The surface this binder covers is a patch of strands edged by loops and short stretches of helix, where oily and aromatic side chains lie among charged ones. It belongs to a bacterial 8-oxo-dGTP diphosphatase, and the binder is an 84-residue helical minibinder. Every structure and binding effect described here is computed, not measured.

Target: MKKQTPVKVVAAVIEKDGKVLIAKRRQGDILAGKWEFPGGKIDSGETAEEALKRELHEELDIETEVQDFICSSRYDYEHLSVELLAYRVLHISGDITPHVHDEVRWVLLDDLCAYDFPAANEEIVRRLSSCLDV

Starting binder: SNDIFVSREKMEELKEKLLEVFERYGVSLPDWVKEMFEEVIESGNVGLIGDFFNVLKGFFGIPEDIFRELMELQEELVEEAENQ

The two are predicted to dock like this:
């Protein structure tokens, strides 16, 4: 029986005035030109909340407060598993300064379908907007 | 699925070929993906290689042509291992 703990990745849904913050991956990245919700891998010994706060500070220079869990998406293969955990996040302080992205953008929920996201992020978009309804 | 294991030397050859593919297509892996890649190579398990490629395709959505080239390299490794 396989006993593999998934690699866990967190994503932040930062809302403001009916918009959410999305970030464009820099050129030369595996996801070049795609948009994403900011986040990263949960490191050993971290909670999901600790990982989100660390990643958002490192990537965007902001202080944040993690709020509601939104959804998870799990990708199980024979030997590998990856799980994406999405949370609502409140921007507390700091000027949003992208260090690993080419661009950040506040977008209306209804406009999210106009953006190209990795497959893993599509469930997040679906939960925030009906534009990807199956 | 069948687990097929190959020598460390064959896995290092595969690693070099994969890095060439990543460089040719301008693929840069996030740090946690690089860690997964290294673990996959160290395992010597061809099935784990395939799973890694499926993560690249399914989770990250790499272009189909890149994915196909990666799968061809895995198929070559399987064929070589079965001839051992």

At the outset, the binder's W32, V55 and F59 lie against target side chains that include V9, Y77 and V82. Binder D51 hydrogen-bonds to the backbone of target residues 78–80, while binder F60 rests on target I30 and L31. Each candidate is compared with the reference, the best design so far, and mutations always refer to the binder.

What happens with S1→T and G61→N?

Prediction: The candidate comes out behind. Threonine loses the serine's hydrogen bond to target E78, and N61 only grazes target A119. Binder P30 and F60 also slip off target I30, so contacts are lost with little in return.

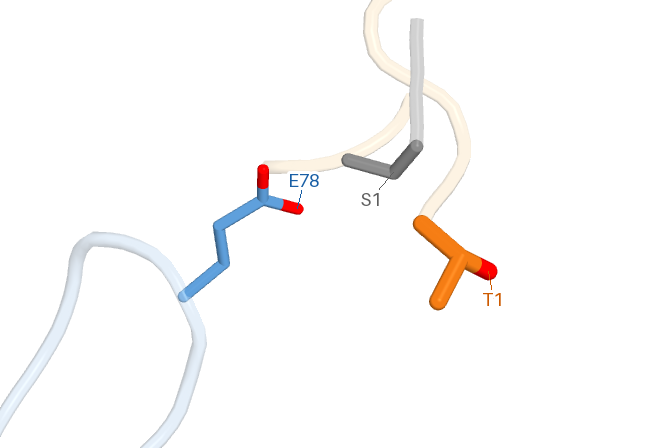
S1→T beside target E78, with the old side chain gray, the new one orange and target residues blue. Throughout, dashed lines are the polar contacts of just the one model drawn; the text follows the consensus of the predictions, so the two can differ.

How do S28→I, W32→Y, G47→Q and F60→E fare together?

Prediction: They fall far behind, with no reliable placement on the target. In the reference, W32 covers target V7, V9, K41 and V82, and F60 covers I30 and L31. Shrinking one ring and replacing the other with a charge may be costly, but no single mutation can be blamed.

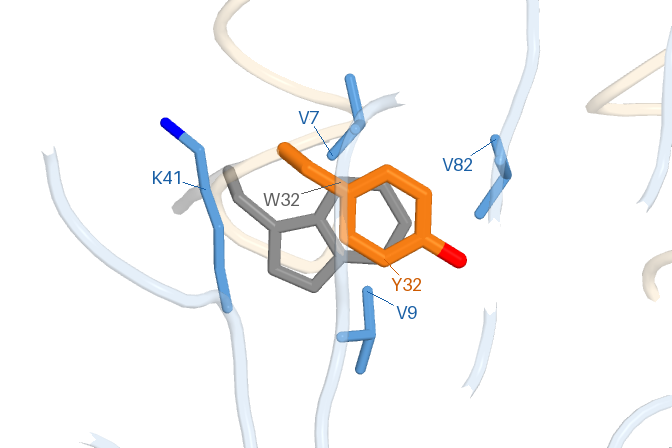
W32→Y laid onto the earlier design's pose, near target V7, V9, K41 and V82.

What does N54→R do by itself?

Prediction: It comes out ahead and becomes the reference. Like asparagine, this arginine on helix 3 lies against target Y77 and hydrogen-bonds to it through the backbone. A longer, positive side chain may suit an aromatic ring, though the largely unchanged contacts do not establish why it helps.

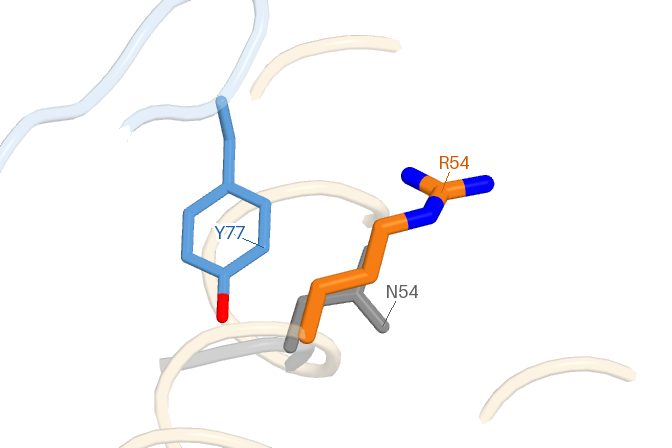
N54→R beside target Y77.

Where do P30→S and F59→Y leave the design?

Prediction: The pair moves ahead, and both are kept. Loop residue S30 makes a hydrogen bond to target D29 that proline's side chain cannot. Y59 stays against target Y75, V82 and A120, giving up L84 but adding a backbone hydrogen bond to A119. Either mutation could supply the gain.

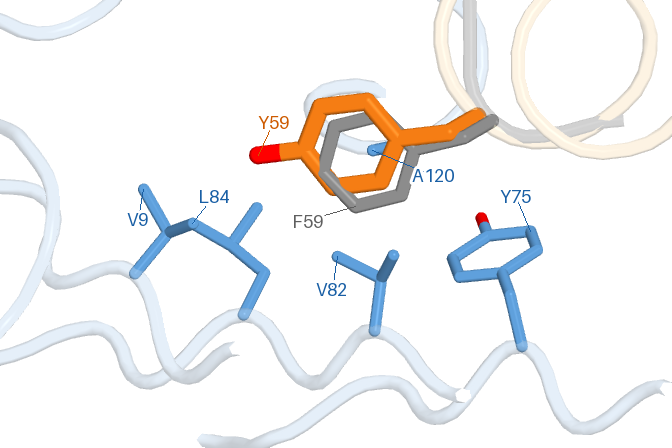
F59→Y among target V9, Y75, V82, L84 and A120.

What follows from S28→V with G58→Q?

Prediction: This candidate lands behind. V28 rests against target G28 but loses the serine's hydrogen bonds to it. Q58 reaches target Y75 and Y77, which glycine only brushed, and hydrogen-bonds to Y77, yet the pair is still a net loss.

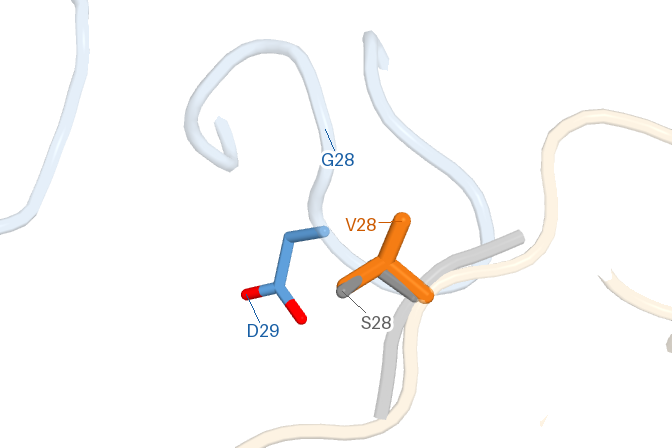
S28→V near target G28 and D29.

How about L29→Y, E35→M, L48→M and F52→G?

Prediction: The set comes out far behind. M35 forfeits the salt bridge to target K41, Y29 finds no lasting partner, and M48 adds target T5 to its contact with H79. F52 hardly meets the target, but a glycine there may weaken helix 3 and the binder's own core.

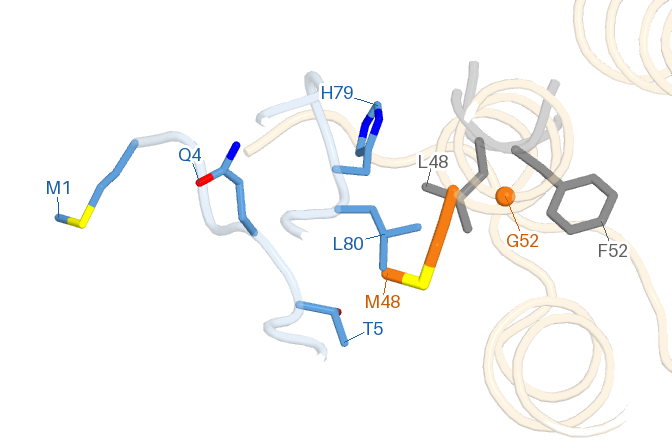
L48→M and F52→G near target T5, H79 and L80.

What does G58→Q do alone?

Prediction: It trails the reference. Glutamine again lies against target Y75 and Y77 and hydrogen-bonds to Y77, while binder F60 loses its contact with target I30. Filling the gap may disturb the neighboring fit, so new contacts do not guarantee a gain.

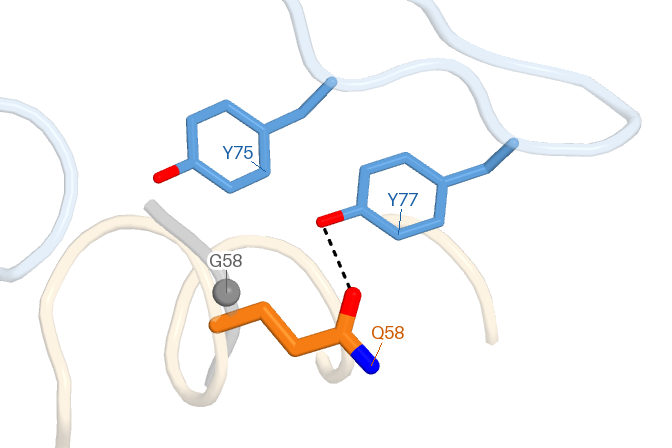
G58→Q beside target Y75 and Y77.

And if D31→R accompanies G58→Q?

Prediction: The result is again behind. On helix 2, where aspartate had no steady partner, R31 approaches the like charge of target R54. Q58 adds backbone hydrogen bonds to target A119 and A120, but binder S30 lets go of target D29, and binder W32 of target V82.

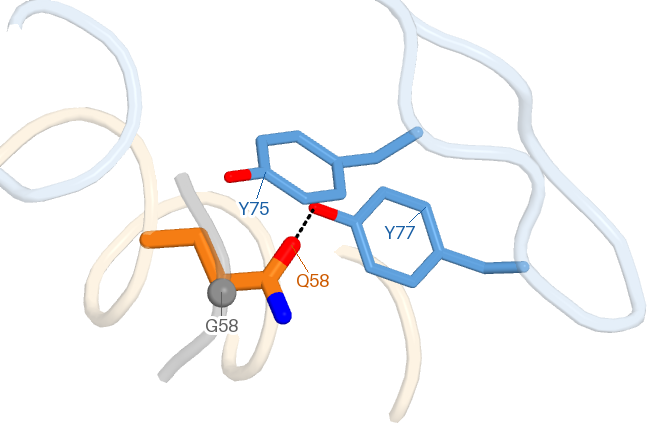
G58→Q with target Y75 and Y77.

What comes of pairing D31→R with Y59→F?

Prediction: This pair drops far behind. R31 again sits near target R54, a possible repulsion. F59 adds target V9 and L84 but loses the backbone bond to A119. Elsewhere, binder S30, W32 and M36 lose their respective contacts with target D29, V82 and L80.

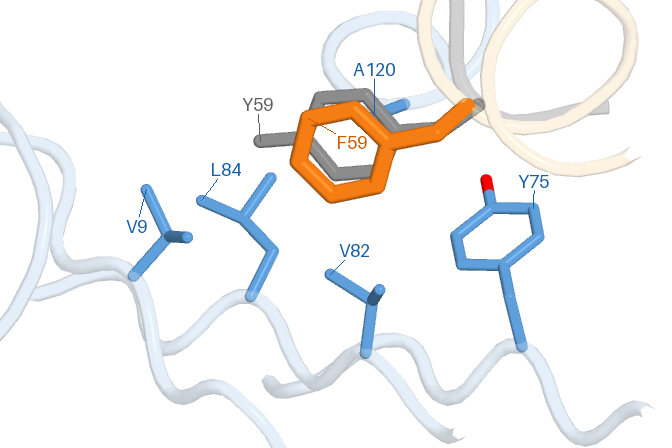
Y59→F among target V9, Y75, V82, L84 and A120.

How does the design respond to S1→M and N45→Y?

Prediction: It comes out behind. The methionine only skims target E78 and H79. Y45, in a loop, turns a faint contact with target H79 into packing and a hydrogen bond, and also reaches the target's M1. These contacts do not explain the setback.

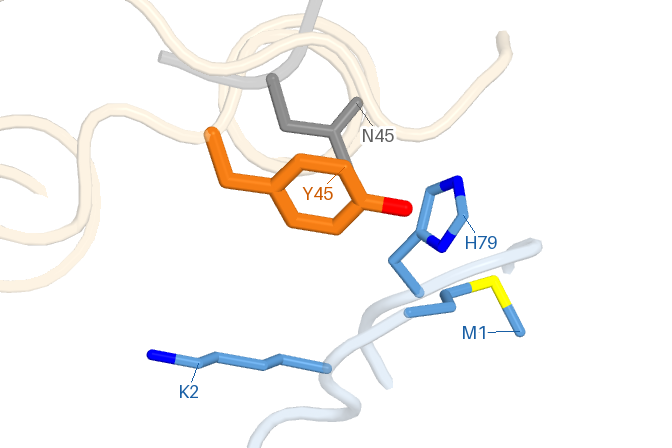
N45→Y near target M1, K2 and H79.

What is the effect of W32→E with Y59→K?

Prediction: The candidate finishes far behind, and no dependable bound arrangement emerges. Both original rings lie on the target's nonpolar strand surface around V82. Charged replacements would probably be costly to bury there, although their separate effects are unknown.

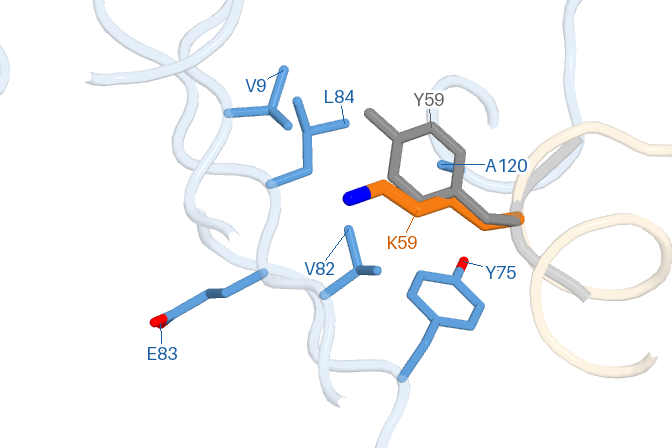
Y59→K laid onto the earlier design's pose, near target V9, Y75, V82, L84 and A120.

Where do R54→H and Y59→F place?

Prediction: They place behind the reference. Histidine preserves arginine's contacts with target Y77, while F59 gains target L84 and loses the backbone bond to A119. Such small contact changes leave the cause unclear.

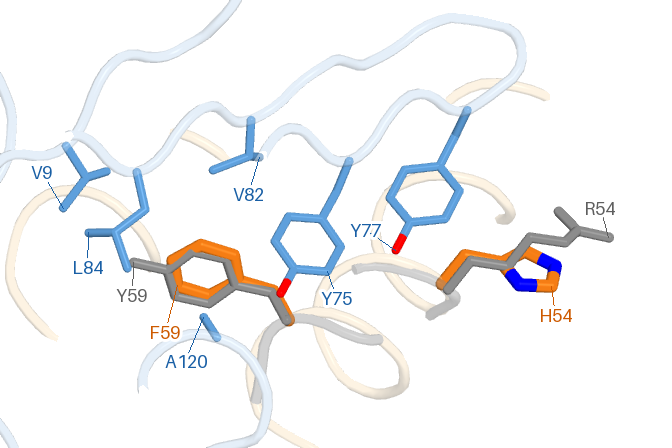
Y59→F and R54→H near target Y75, Y77, V82, L84 and A120.

What about Y59→W on its own?

Prediction: It puts the design far behind. Tryptophan keeps the tyrosine's packing partners and spreads onto target V9, E83 and L84, but loses the backbone bond to A119. Since phenylalanine also lacks that bond, the likelier problem is a double ring too bulky for the site.

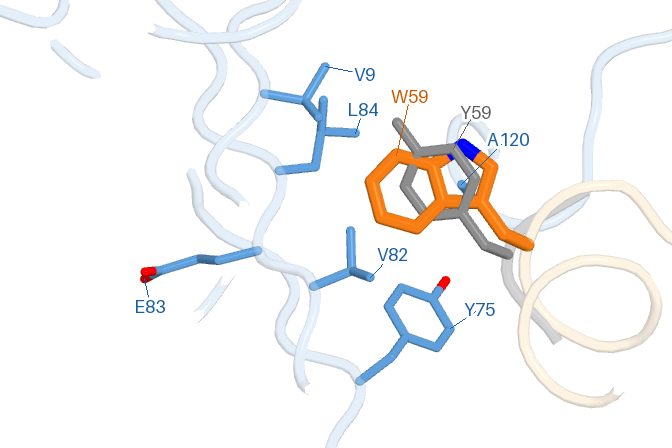
Y59→W among target V9, Y75, V82, E83, L84 and A120.

How does G58→Q fare alongside F60→Q?

Prediction: The combination comes out ahead and is the new reference. Q58 hydrogen-bonds to target Y75 and Y77 and to the backbone of A119 and A120. Q60 leaves phenylalanine's partners, target I30 and L31, to lie along R25 and hydrogen-bond to it. Binder S28 also shifts to target R25. Because G58→Q alone falls behind, F60→Q appears to make the difference, perhaps by letting this edge settle differently.

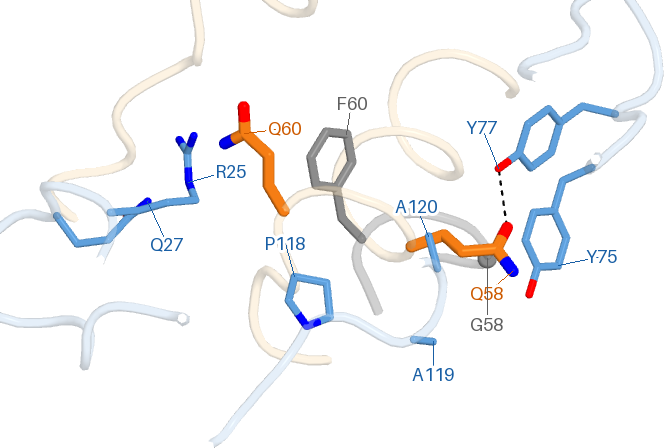
G58→Q and F60→Q near target R25, Y75, Y77, A119 and A120.

What do Y25→H, R54→H, G61→D and I66→P bring?

Prediction: Together they leave the candidate far behind. D61 gains a salt bridge with target K34 but nears the like charge of target D116, and H54 stays on target Y77. Positions 25 and 66 lose their packing against target L31, and proline may also disrupt helix 4.

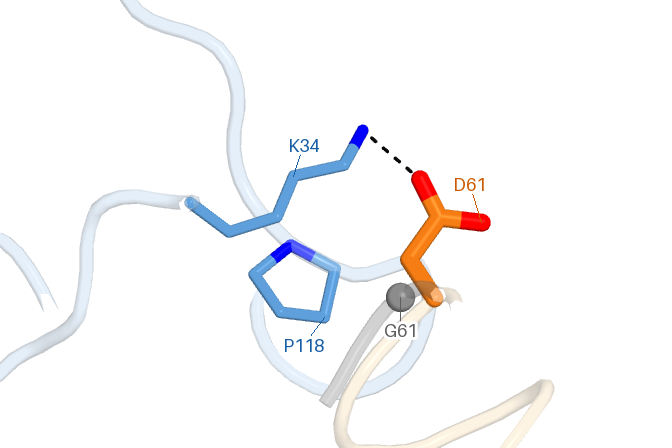
G61→D beside target K34 and P118.

What happens when S28→V, D31→R, N45→L and Y59→F come together?

Prediction: The candidate pulls ahead, and all four are carried forward. V28 keeps the backbone bond to target R25 and settles against R26 and Q27. R31, still near target R54, now forms a salt bridge with target E55. L45 reaches target H79, and F59 trades a hydrogen bond to the backbone of target V82 for packing on L84. Three of these mutations appear in earlier candidates that fell behind, which suggests that their value depends on the surrounding sequence.

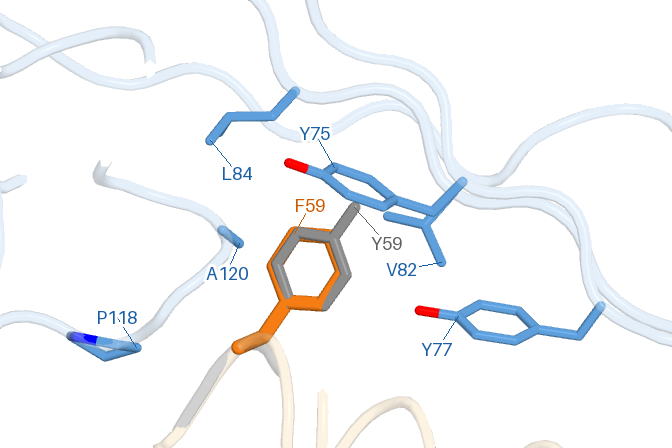
Y59→F among target Y75, Y77, V82, L84, P118 and A120.

How do M36→L and G47→N compare?

Prediction: They come out about level, so the reference stays. Leucine takes over methionine's nonpolar contact with target L80. N47 gains packing on target H79 while binder D51 loses it, and binder Q58 loses its hydrogen bond to target Y77, so gains and losses may cancel.

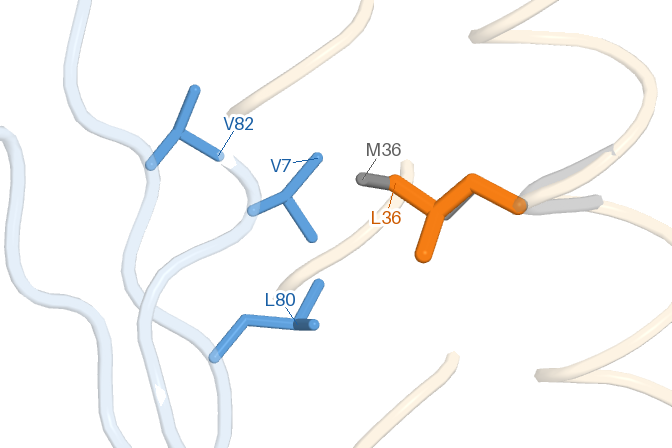
M36→L near target V7, L80 and V82.

The best design overall carries S28→V, P30→S, D31→R, N45→L, N54→R, G58→Q and F60→Q, with position 59 back at phenylalanine. It comes out far ahead of the start in the prediction, with a confidently modelled interface.

Final binder: SNDIFVSREKMEELKEKLLEVFERYGVVLSRWVKEMFEEVIESGLVGLIGDFFRVLKQFQGIPEDIFRELMELQEELVEEAENQ

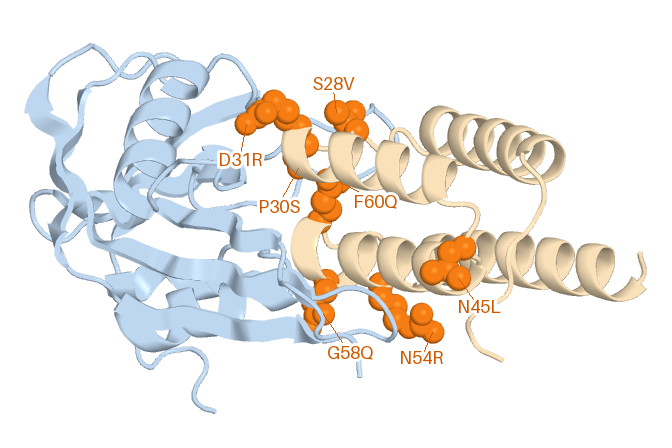
The final complex, with the target pale blue, the binder pale orange and side chains that differ from the start as orange spheres.

For this target, the predictions favor a nonpolar center: tryptophan at binder position 32 over target V9 and V82, and phenylalanine or tyrosine at 59 against target Y75, V82 and A120. Along the target loop from Y77 to L80, they favor arginine at 54 beside Y77. The best design also keeps D51 bonded to that loop's backbone, with aliphatic side chains at 36, 45, 48 and 55 around it.

At the edges, the favored choices come in combinations. Glutamine at 58 pays off only once glutamine at 60 is present to engage target R25. Valine at 28 and arginine at 31 belong to a favored set in which the arginine reaches target E55.

The predictions argue against tryptophan at 59 and, less directly, against charges at 32 and 59 or a glycine or proline replacing a large helical side chain. They also warn against judging a mutation by its added contacts alone.